Changing a minibinder against a bacterial thioredoxin domain-containing protein

The binder covered a surface in two parts: a largely hydrophobic helix near the N terminus of the target, and a neighboring patch made mostly of loops, where exposed backbone lay among polar and nonpolar side chains. The target was a bacterial thioredoxin domain-containing protein, and the binder was a helical protein of 78 residues. All structures and outcomes here were model predictions, and none was tested by experiment.

Target sequence: MTLLHPPLIGACTLALASLLAPMAQAADMGQTAPSFELPGHKGPIQLSAYKGKTVYLDFWASWCGPCKQSFPWMNDMQKRYSSSGLRVIGVNLDQKTDDAKAFLADTPAHFDVAYDPEGKTPKSYGIKGMPTSLLIGPDGKVLMVHQGFKEENRPELEKQIKQALHLKD

Starting binder sequence: MSIHKRRAIRALDDLEELIERKARRDPSGEMAELLREVRRLIPLIVRKLAAYPDDDLDMMYFASRIQWAARMVRDMIN

Predicted structure:
């Protein structure tokens, strides 16, 4: 029945107009995380290769100021919880991968970094701004979605990680 | 003014300029109609952005949303 492209003006207007609405939670909680296979700084990264692990998936770009603030914390989470089954993956959304590499030279990642210069994963994950993070369980289901990063969020985010790993205080 | 606010506003201005250029070459009138909507929305978006304090991390997140949306529209019309 409907086989035509969506009206171009409507789609463009909606994309901009959504910036004026109160931010609705764009959550995929309980859904299977969309698959991806992307080049990485240490070789290809497939989400499916992390089955059986709890994944903290973070979307970032070099032009995203608050993304820089989360990297030391993510390095610490990877260090503390990797033996308990946590894997941190940073998905870079810079169109020019050289910008991402310059960022990483200044802000080292001690976790896996995947590059998505074509922007495939934001569409499938519904990413509307950065940083955006997801916690993905060992079965591939989304357990948490978090938008932004502030220092006061760190205790709650770590609590969610520990709960997903079945670690109790 | 914060660098994050400047970059987001620049992304909106660049998008408007692109749509302007396309509208001059579009006999269908679709780009001219889009230009009118974009010109209506941009001042509202800029006002919302300006209302944040310059060192606010929520502002920086919103600025990233602006840049992402501008990129999406640019991709749709190219």
């Amino acid at each position: 029945m409907t086989l035509l492209h969506p009206p171009l003006i409507g789609a463009c207007t909606l994309a901009l107009a959504s910036l004026l609405a109160p931010m609705a939670q764009a959550a995929d909680m309980g859904q299977t995380a969309p698959s991806f296979e992307l080049p990485g700084h240490k070789g290809p990264i497939q989400l499916s290769a992390y089955k059986g692990k709890t994944v903290y998936l973070d979307f970032w770009a070099s032009w995203c100021g608050p993304c820089k603030q989360s990297f030391p914390w993510m390095n610490d989470m990877q260090k503390r919880y990797s033996s308990s089954g946590l894997r941190v993956i940073g998905v870079n959304l810079d169109q020019k991968t050289d910008d991402a590499k310059a960022f990483l030279a200044d802000t080292p990642a001690h976790f896996d970094v995947a590059y998505d210069p074509e922007g495939k994963t934001p569409k499938s994950y519904g990413i509307k701004g950065m940083p955006t993070s997801l916690l993905i369980g060992p079965d591939g289901k989304v357990l948490m979605v978090h938008q932004g990063f502030k220092e006061e969020n760190r205790p709650e985010l770590e609590k969610q990680i520990k709960q997903a790993l079945h670690l109790k205080d | 003014m914060s660098i994050h606010k400047r970059r987001a506003i620049r992304a909106l201005d660049d998008l408007e300029e692109l749509i302007e250029r396309k509208a001059r070459r579009d006999p269908s009138g679709e780009m001219a109609e889009l230009l009118r909507e974009v010109r209506r929305l941009i001042p509202l978006i800029v006002r919302k952005l300006a209302a944040y304090p310059d060192d606010d991390l929520d502002m920086m997140y919103f600025a990233s949303r602006i840049q992402w949306a501008a990129r999406m529209v640019r991709d749709m019309i190219n």

The binder's second helix ran along the target's N-terminal helix, while its third touched both that helix and the loops. Each design made one change to the best binder so far, called the parent, and was compared with it.

The first design changed Y to S at position 61, in the third helix, and was predicted to make the binder bind worse. Y61 had lain against target residues M23, G129, M130, Q147 and G148. With serine, no reliable bound arrangement emerged. A small side chain probably could not replace the broad surface of the ring, and the parent stayed.

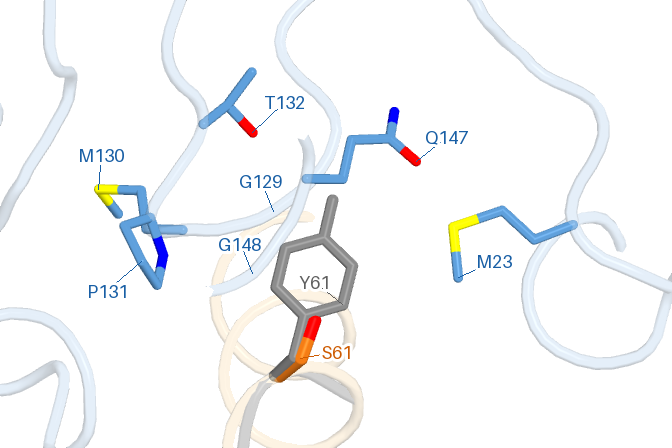
Y to S at position 61, overlaid on the parent's pose near target M23, G129, M130, Q147 and G148, with the old side chain gray, the new one orange and target residues blue. Throughout, dashed lines are the polar contacts of just the one model drawn; only those that persist from model to model count as bonds in the text.

Changing Y to N at position 61, within the binding region, disfavored binding in the model. Asparagine reached only G148 of the target. Both replacements were polar and smaller than tyrosine, suggesting that this site needed bulk that a polar group alone could not supply. Tyrosine was kept.

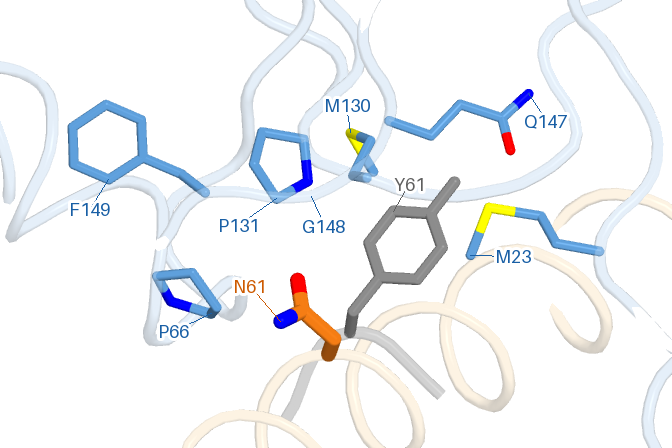
Y to N at position 61, with target M23, M130, Q147 and G148.

The variant with I to V at position 77, near the end of the third helix, was predicted to bind about equally well. Isoleucine had touched the target's L8, whereas the shorter valine only grazed C12. The L8 contact apparently mattered little, and the change was not carried forward.

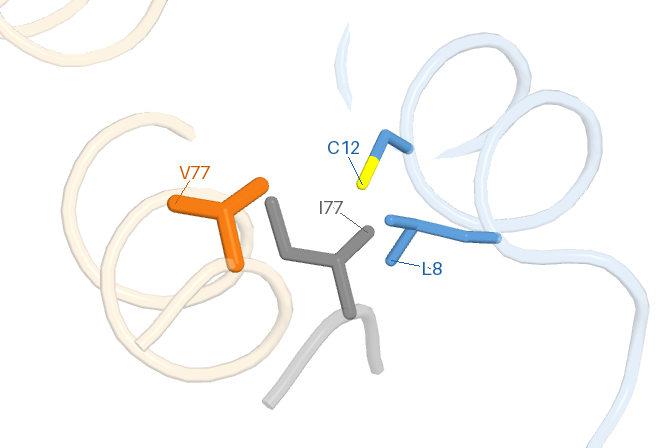
I to V at position 77, with target L8 and C12.

L to Q at position 57, at the start of the third helix, was classed as affinity-enhancing by prediction. Leucine had rested against target Q69 and K150, and glutamine kept the K150 contact. Elsewhere, binder Y61 gained a hydrogen bond to the backbone of target G129, while binder W68 lost its bond to target I127 and binder R71 left target Q95. An amide may have suited the polar neighbors better than leucine did. This design became the parent.

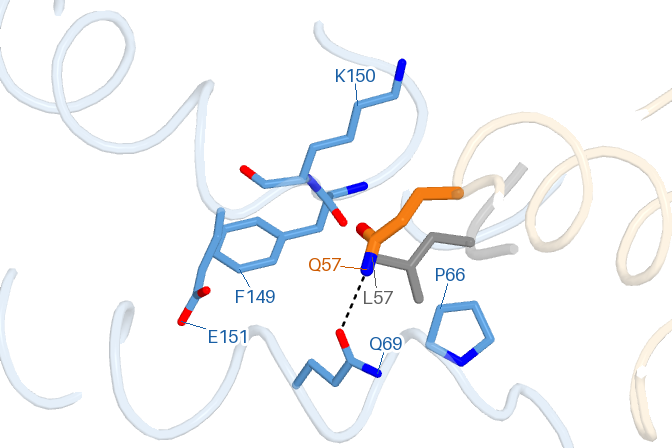
L to Q at position 57, with target P66, Q69 and K150.

Changing W to L at position 68, midway along the third helix, was expected to make the binder bind better. In the parent, tryptophan had touched target W63, L93, P122 and M130; leucine lay against I127 and K128 instead. Binder R71 moved off target W63, regained Q95 and hydrogen-bonded to the backbones of L93 and P117, although binder Y61 lost its bond to G129. The smaller side chain may have let the helix settle more comfortably against the loops. The new parent carried Q57 and L68.

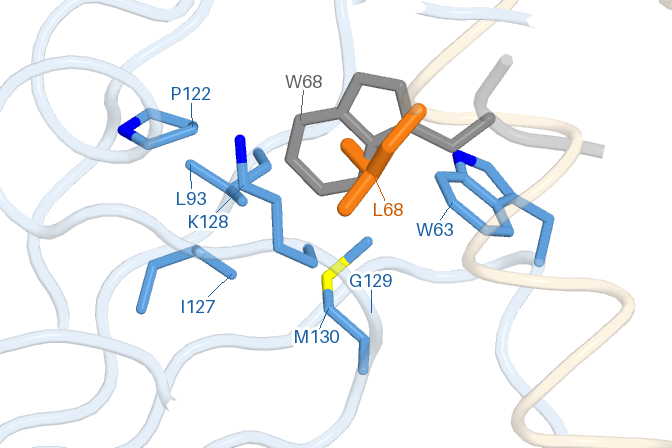
W to L at position 68, with target W63, L93, P122, I127, K128 and M130.

E to D at position 37, on the binding face of the second helix, had a neutral predicted influence on binding. Glutamate had only brushed target T13, while aspartate sat against it and formed a hydrogen bond. Binder M76 also took over the contact with target L8 from I77. A new hydrogen bond may gain little when it merely replaces bonds to water, and the parent was retained.

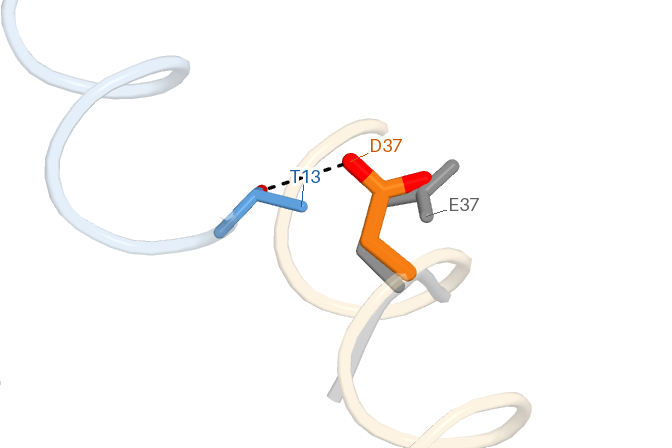
E to D at position 37, with target T13.

The variant with Q to E at position 57 probably bound about as well as the parent, according to the model. By this stage Q57 was hydrogen-bonded to target Q69 as well as touching K150. Glutamate kept only the K150 contact and formed no salt bridge with it. A favorable nearby charge may have offset the lost bond. Glutamine stayed.

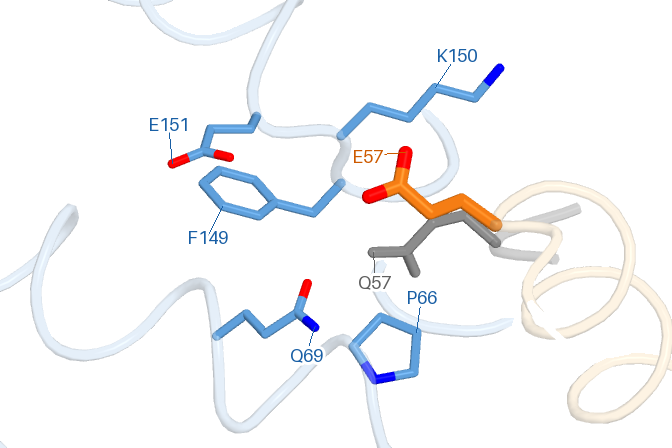
Q to E at position 57, with target Q69 and K150.

For M to V at position 76, near the binder's C terminus, the predicted classification was affinity-neutral. Methionine had covered target A11 and C12. Valine covered L8 and C12, while binder I77 lost touch with L8. One hydrophobic contact seemed to substitute for another, and the change was set aside.

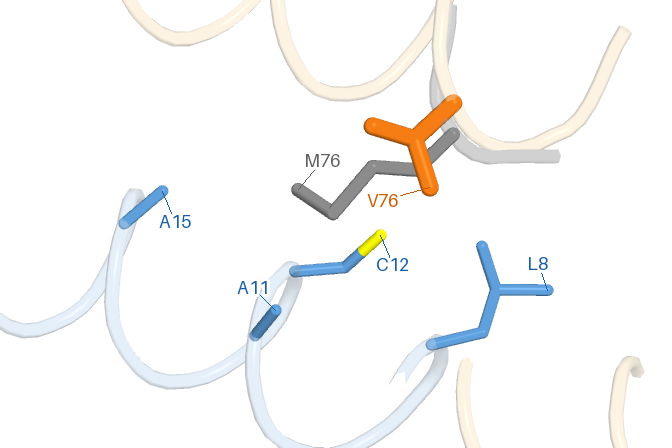
M to V at position 76, with target L8, A11 and C12.

Changing Q to R at position 57 made the binder bind worse in the prediction. Arginine kept both the hydrogen bond to target Q69 and the contact with K150, so the contacts did not explain the result. Repulsion from that lysine was a plausible cause, consistent with the neutral amide and the acid both faring better here. The parent was unchanged.

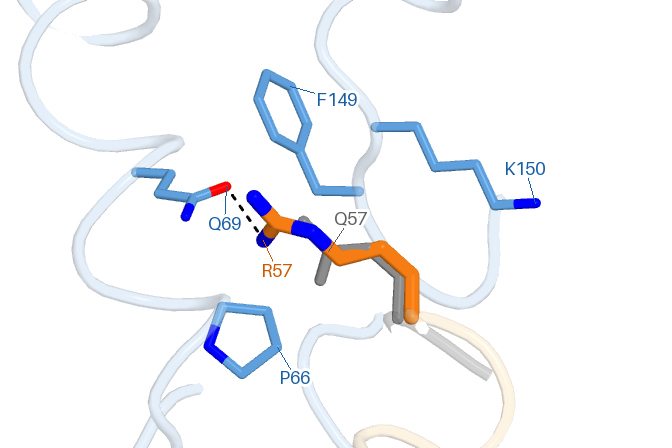
Q to R at position 57, with target P66, Q69 and K150.

Within the binding region of the third helix, Q to E at position 67 was computed to neither favor nor disfavor binding. Both side chains, which are similar in shape, lay against target W63, and binder R7 also reached that ring in the variant. Shape may have mattered more than charge here. The change was not kept.

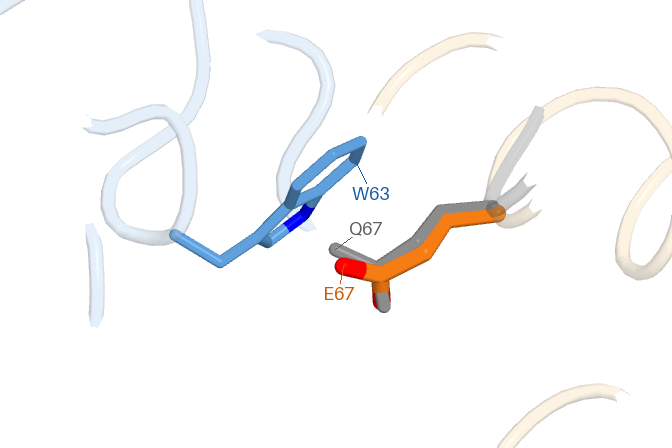
Q to E at position 67, with target W63.

The variant with D to R at position 75, late in the third helix, was predicted to bind better. Aspartate had made no lasting contact. Arginine reached target Q95 and hydrogen-bonded to the backbone of P117. Binder R71 gave up those same partners and its bond to L93, returning to target W63, and binder H4 met target G65. Arginine is long and can donate hydrogen bonds to backbone carbonyls, which probably let it serve this loop while freeing R71; the nearby target E118 may also have favored a positive charge. This design became the parent, with Q57, L68 and R75.

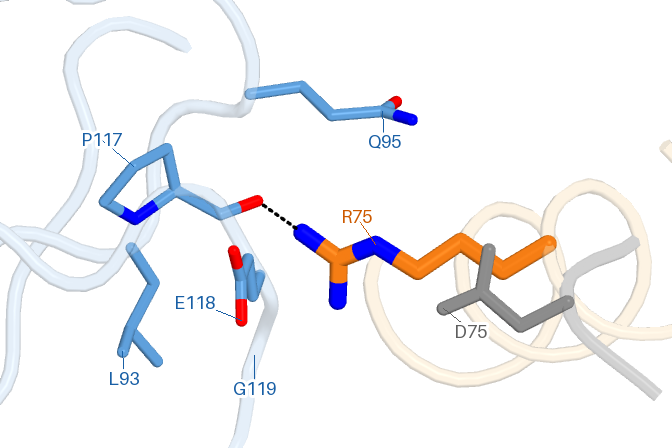
D to R at position 75, with target L93, Q95, P117 and E118.

L to D at position 18, in the binder's first helix, was classed as affinity-neutral in the model. Neither residue made a persistent contact with the target, although binder V73 lost its contact with target L16. Distance from the interface probably explained why so sharp a switch in chemistry had little predicted effect. Leucine was retained.

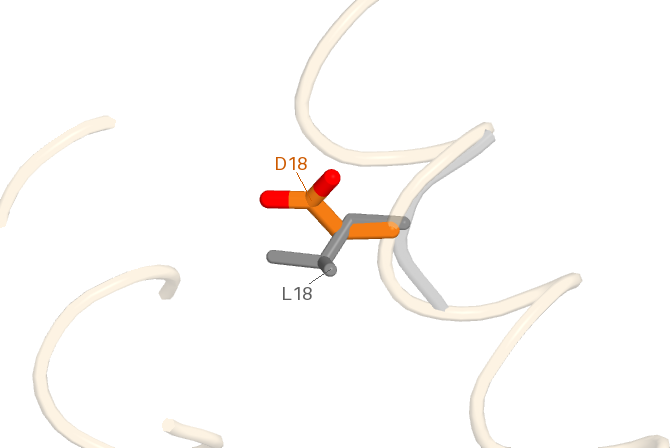
L to D at position 18, with no target residue near enough to be drawn.

Changing L back to W at position 68 was predicted to make the binder bind worse. Leucine in this parent touched target W63, I127 and K128. Tryptophan kept these and added L93, P122, G129 and M130, while binder E37 lost target T13. Leucine had now been preferred in two backgrounds, so wider contact did not imply a better fit; the large ring may have crowded the loops. L68 stayed.

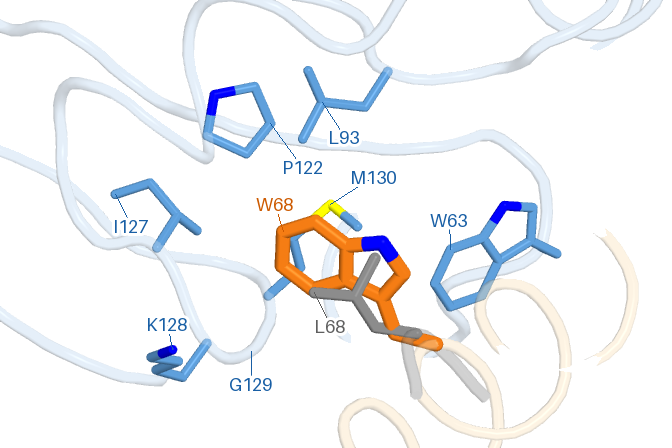
L to W at position 68, with target W63, L93, P122, I127, K128, G129 and M130.

R to L at position 65, in the middle of the binding region, strongly disfavored predicted binding. Arginine had hydrogen-bonded to the backbone of target S18 and lain against L19, K128 and G129, linking the target's helix to its loops. With leucine, the model could not place the binder with confidence. Leucine lacks both the reach and the hydrogen-bond donors that this link seemed to need, and the parent stood.

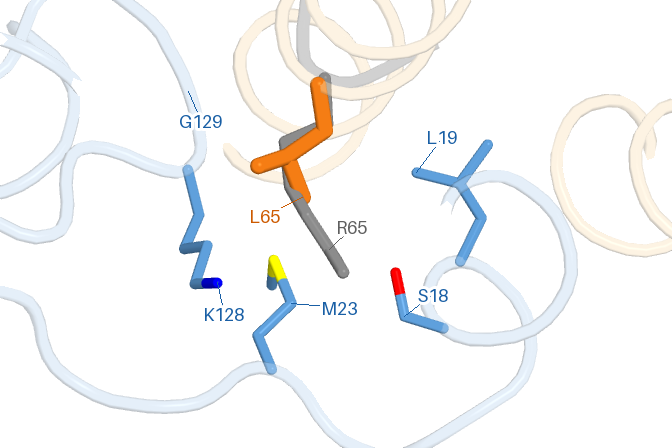
R to L at position 65, with target S18, L19, K128 and G129.

The variant with K to R at position 48, in the second helix, was expected to bind about equally well. Lysine had hydrogen-bonded to the backbone of target L19. Arginine kept that bond, added one to L20 and rested against that residue. Binder R75 also gained a bond to the backbone of target E118, while binder V73 lost target L16. Either basic residue appeared able to satisfy the carbonyls at the end of the target's helix, and lysine remained.

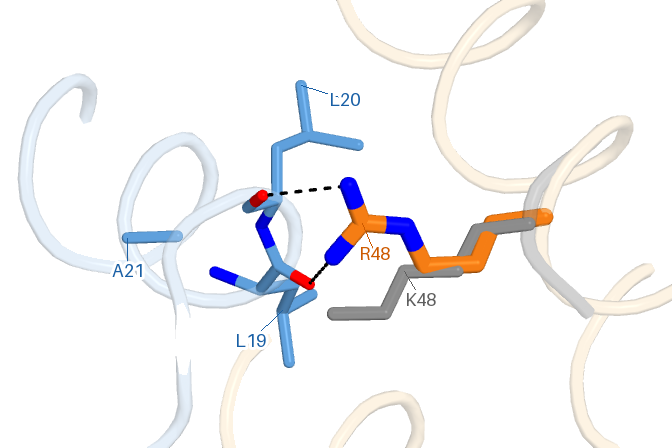
K to R at position 48, with target L19, L20 and A21.

D to I at position 58, early in the third helix, was predicted to be strongly affinity-reducing. Aspartate had formed a salt bridge with target K150. Isoleucine found no stable partner, and a new contact between binder M76 and target L8 did not compensate. Losing the charge pair was the likely cause, though aspartate may also have stabilized the start of its own helix. The change was discarded.

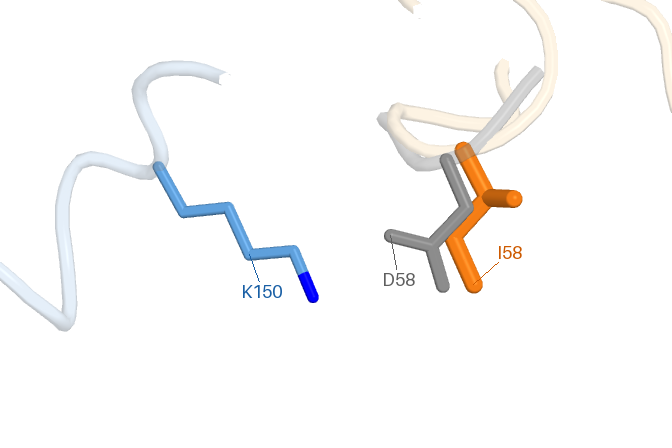
D to I at position 58, with target K150.

The best design overall combined L to Q at position 57, W to L at position 68 and D to R at position 75. It was predicted to bind far better than the starting binder, with a confidently modelled interface.

Final binder sequence: MSIHKRRAIRALDDLEELIERKARRDPSGEMAELLREVRRLIPLIVRKLAAYPDDDQDMMYFASRIQLAARMVRRMIN

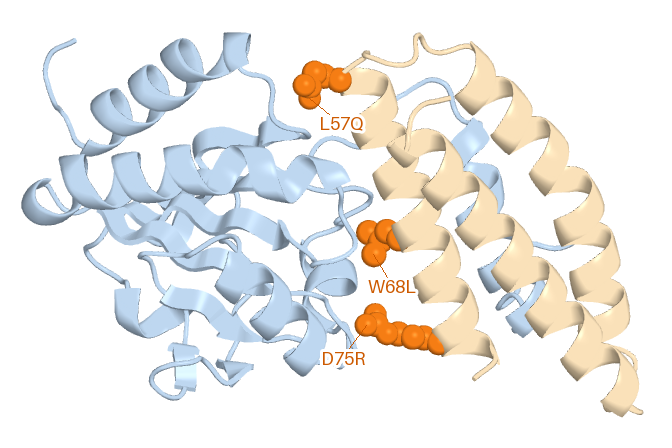
The whole final complex, with the target pale blue, the binder pale orange and the changed side chains at positions 57, 68 and 75 as orange spheres.

For this target, the predictions favored a binder with a large ring at position 61 against the target's G129, M130, Q147 and G148, a long hydrogen-bond donor at 65 reaching the target's S18 backbone, and an acid at 58 facing target K150. They also favored glutamine or glutamate at 57, a medium-sized hydrophobic residue at 68, and arginine at 75 reaching the target's P117 backbone. Binder L15, L34, L41, L44, I45, F62, I66, A69 and V73 formed a hydrophobic bed for the target's helix, though none was varied. Conservative changes at binder positions 37, 48, 67, 76 and 77 made little predicted difference. The choices the predictions disfavored were small polar residues at 61, leucine at 65, isoleucine at 58, leucine or arginine at 57, and tryptophan at 68, even when it touched more of the target.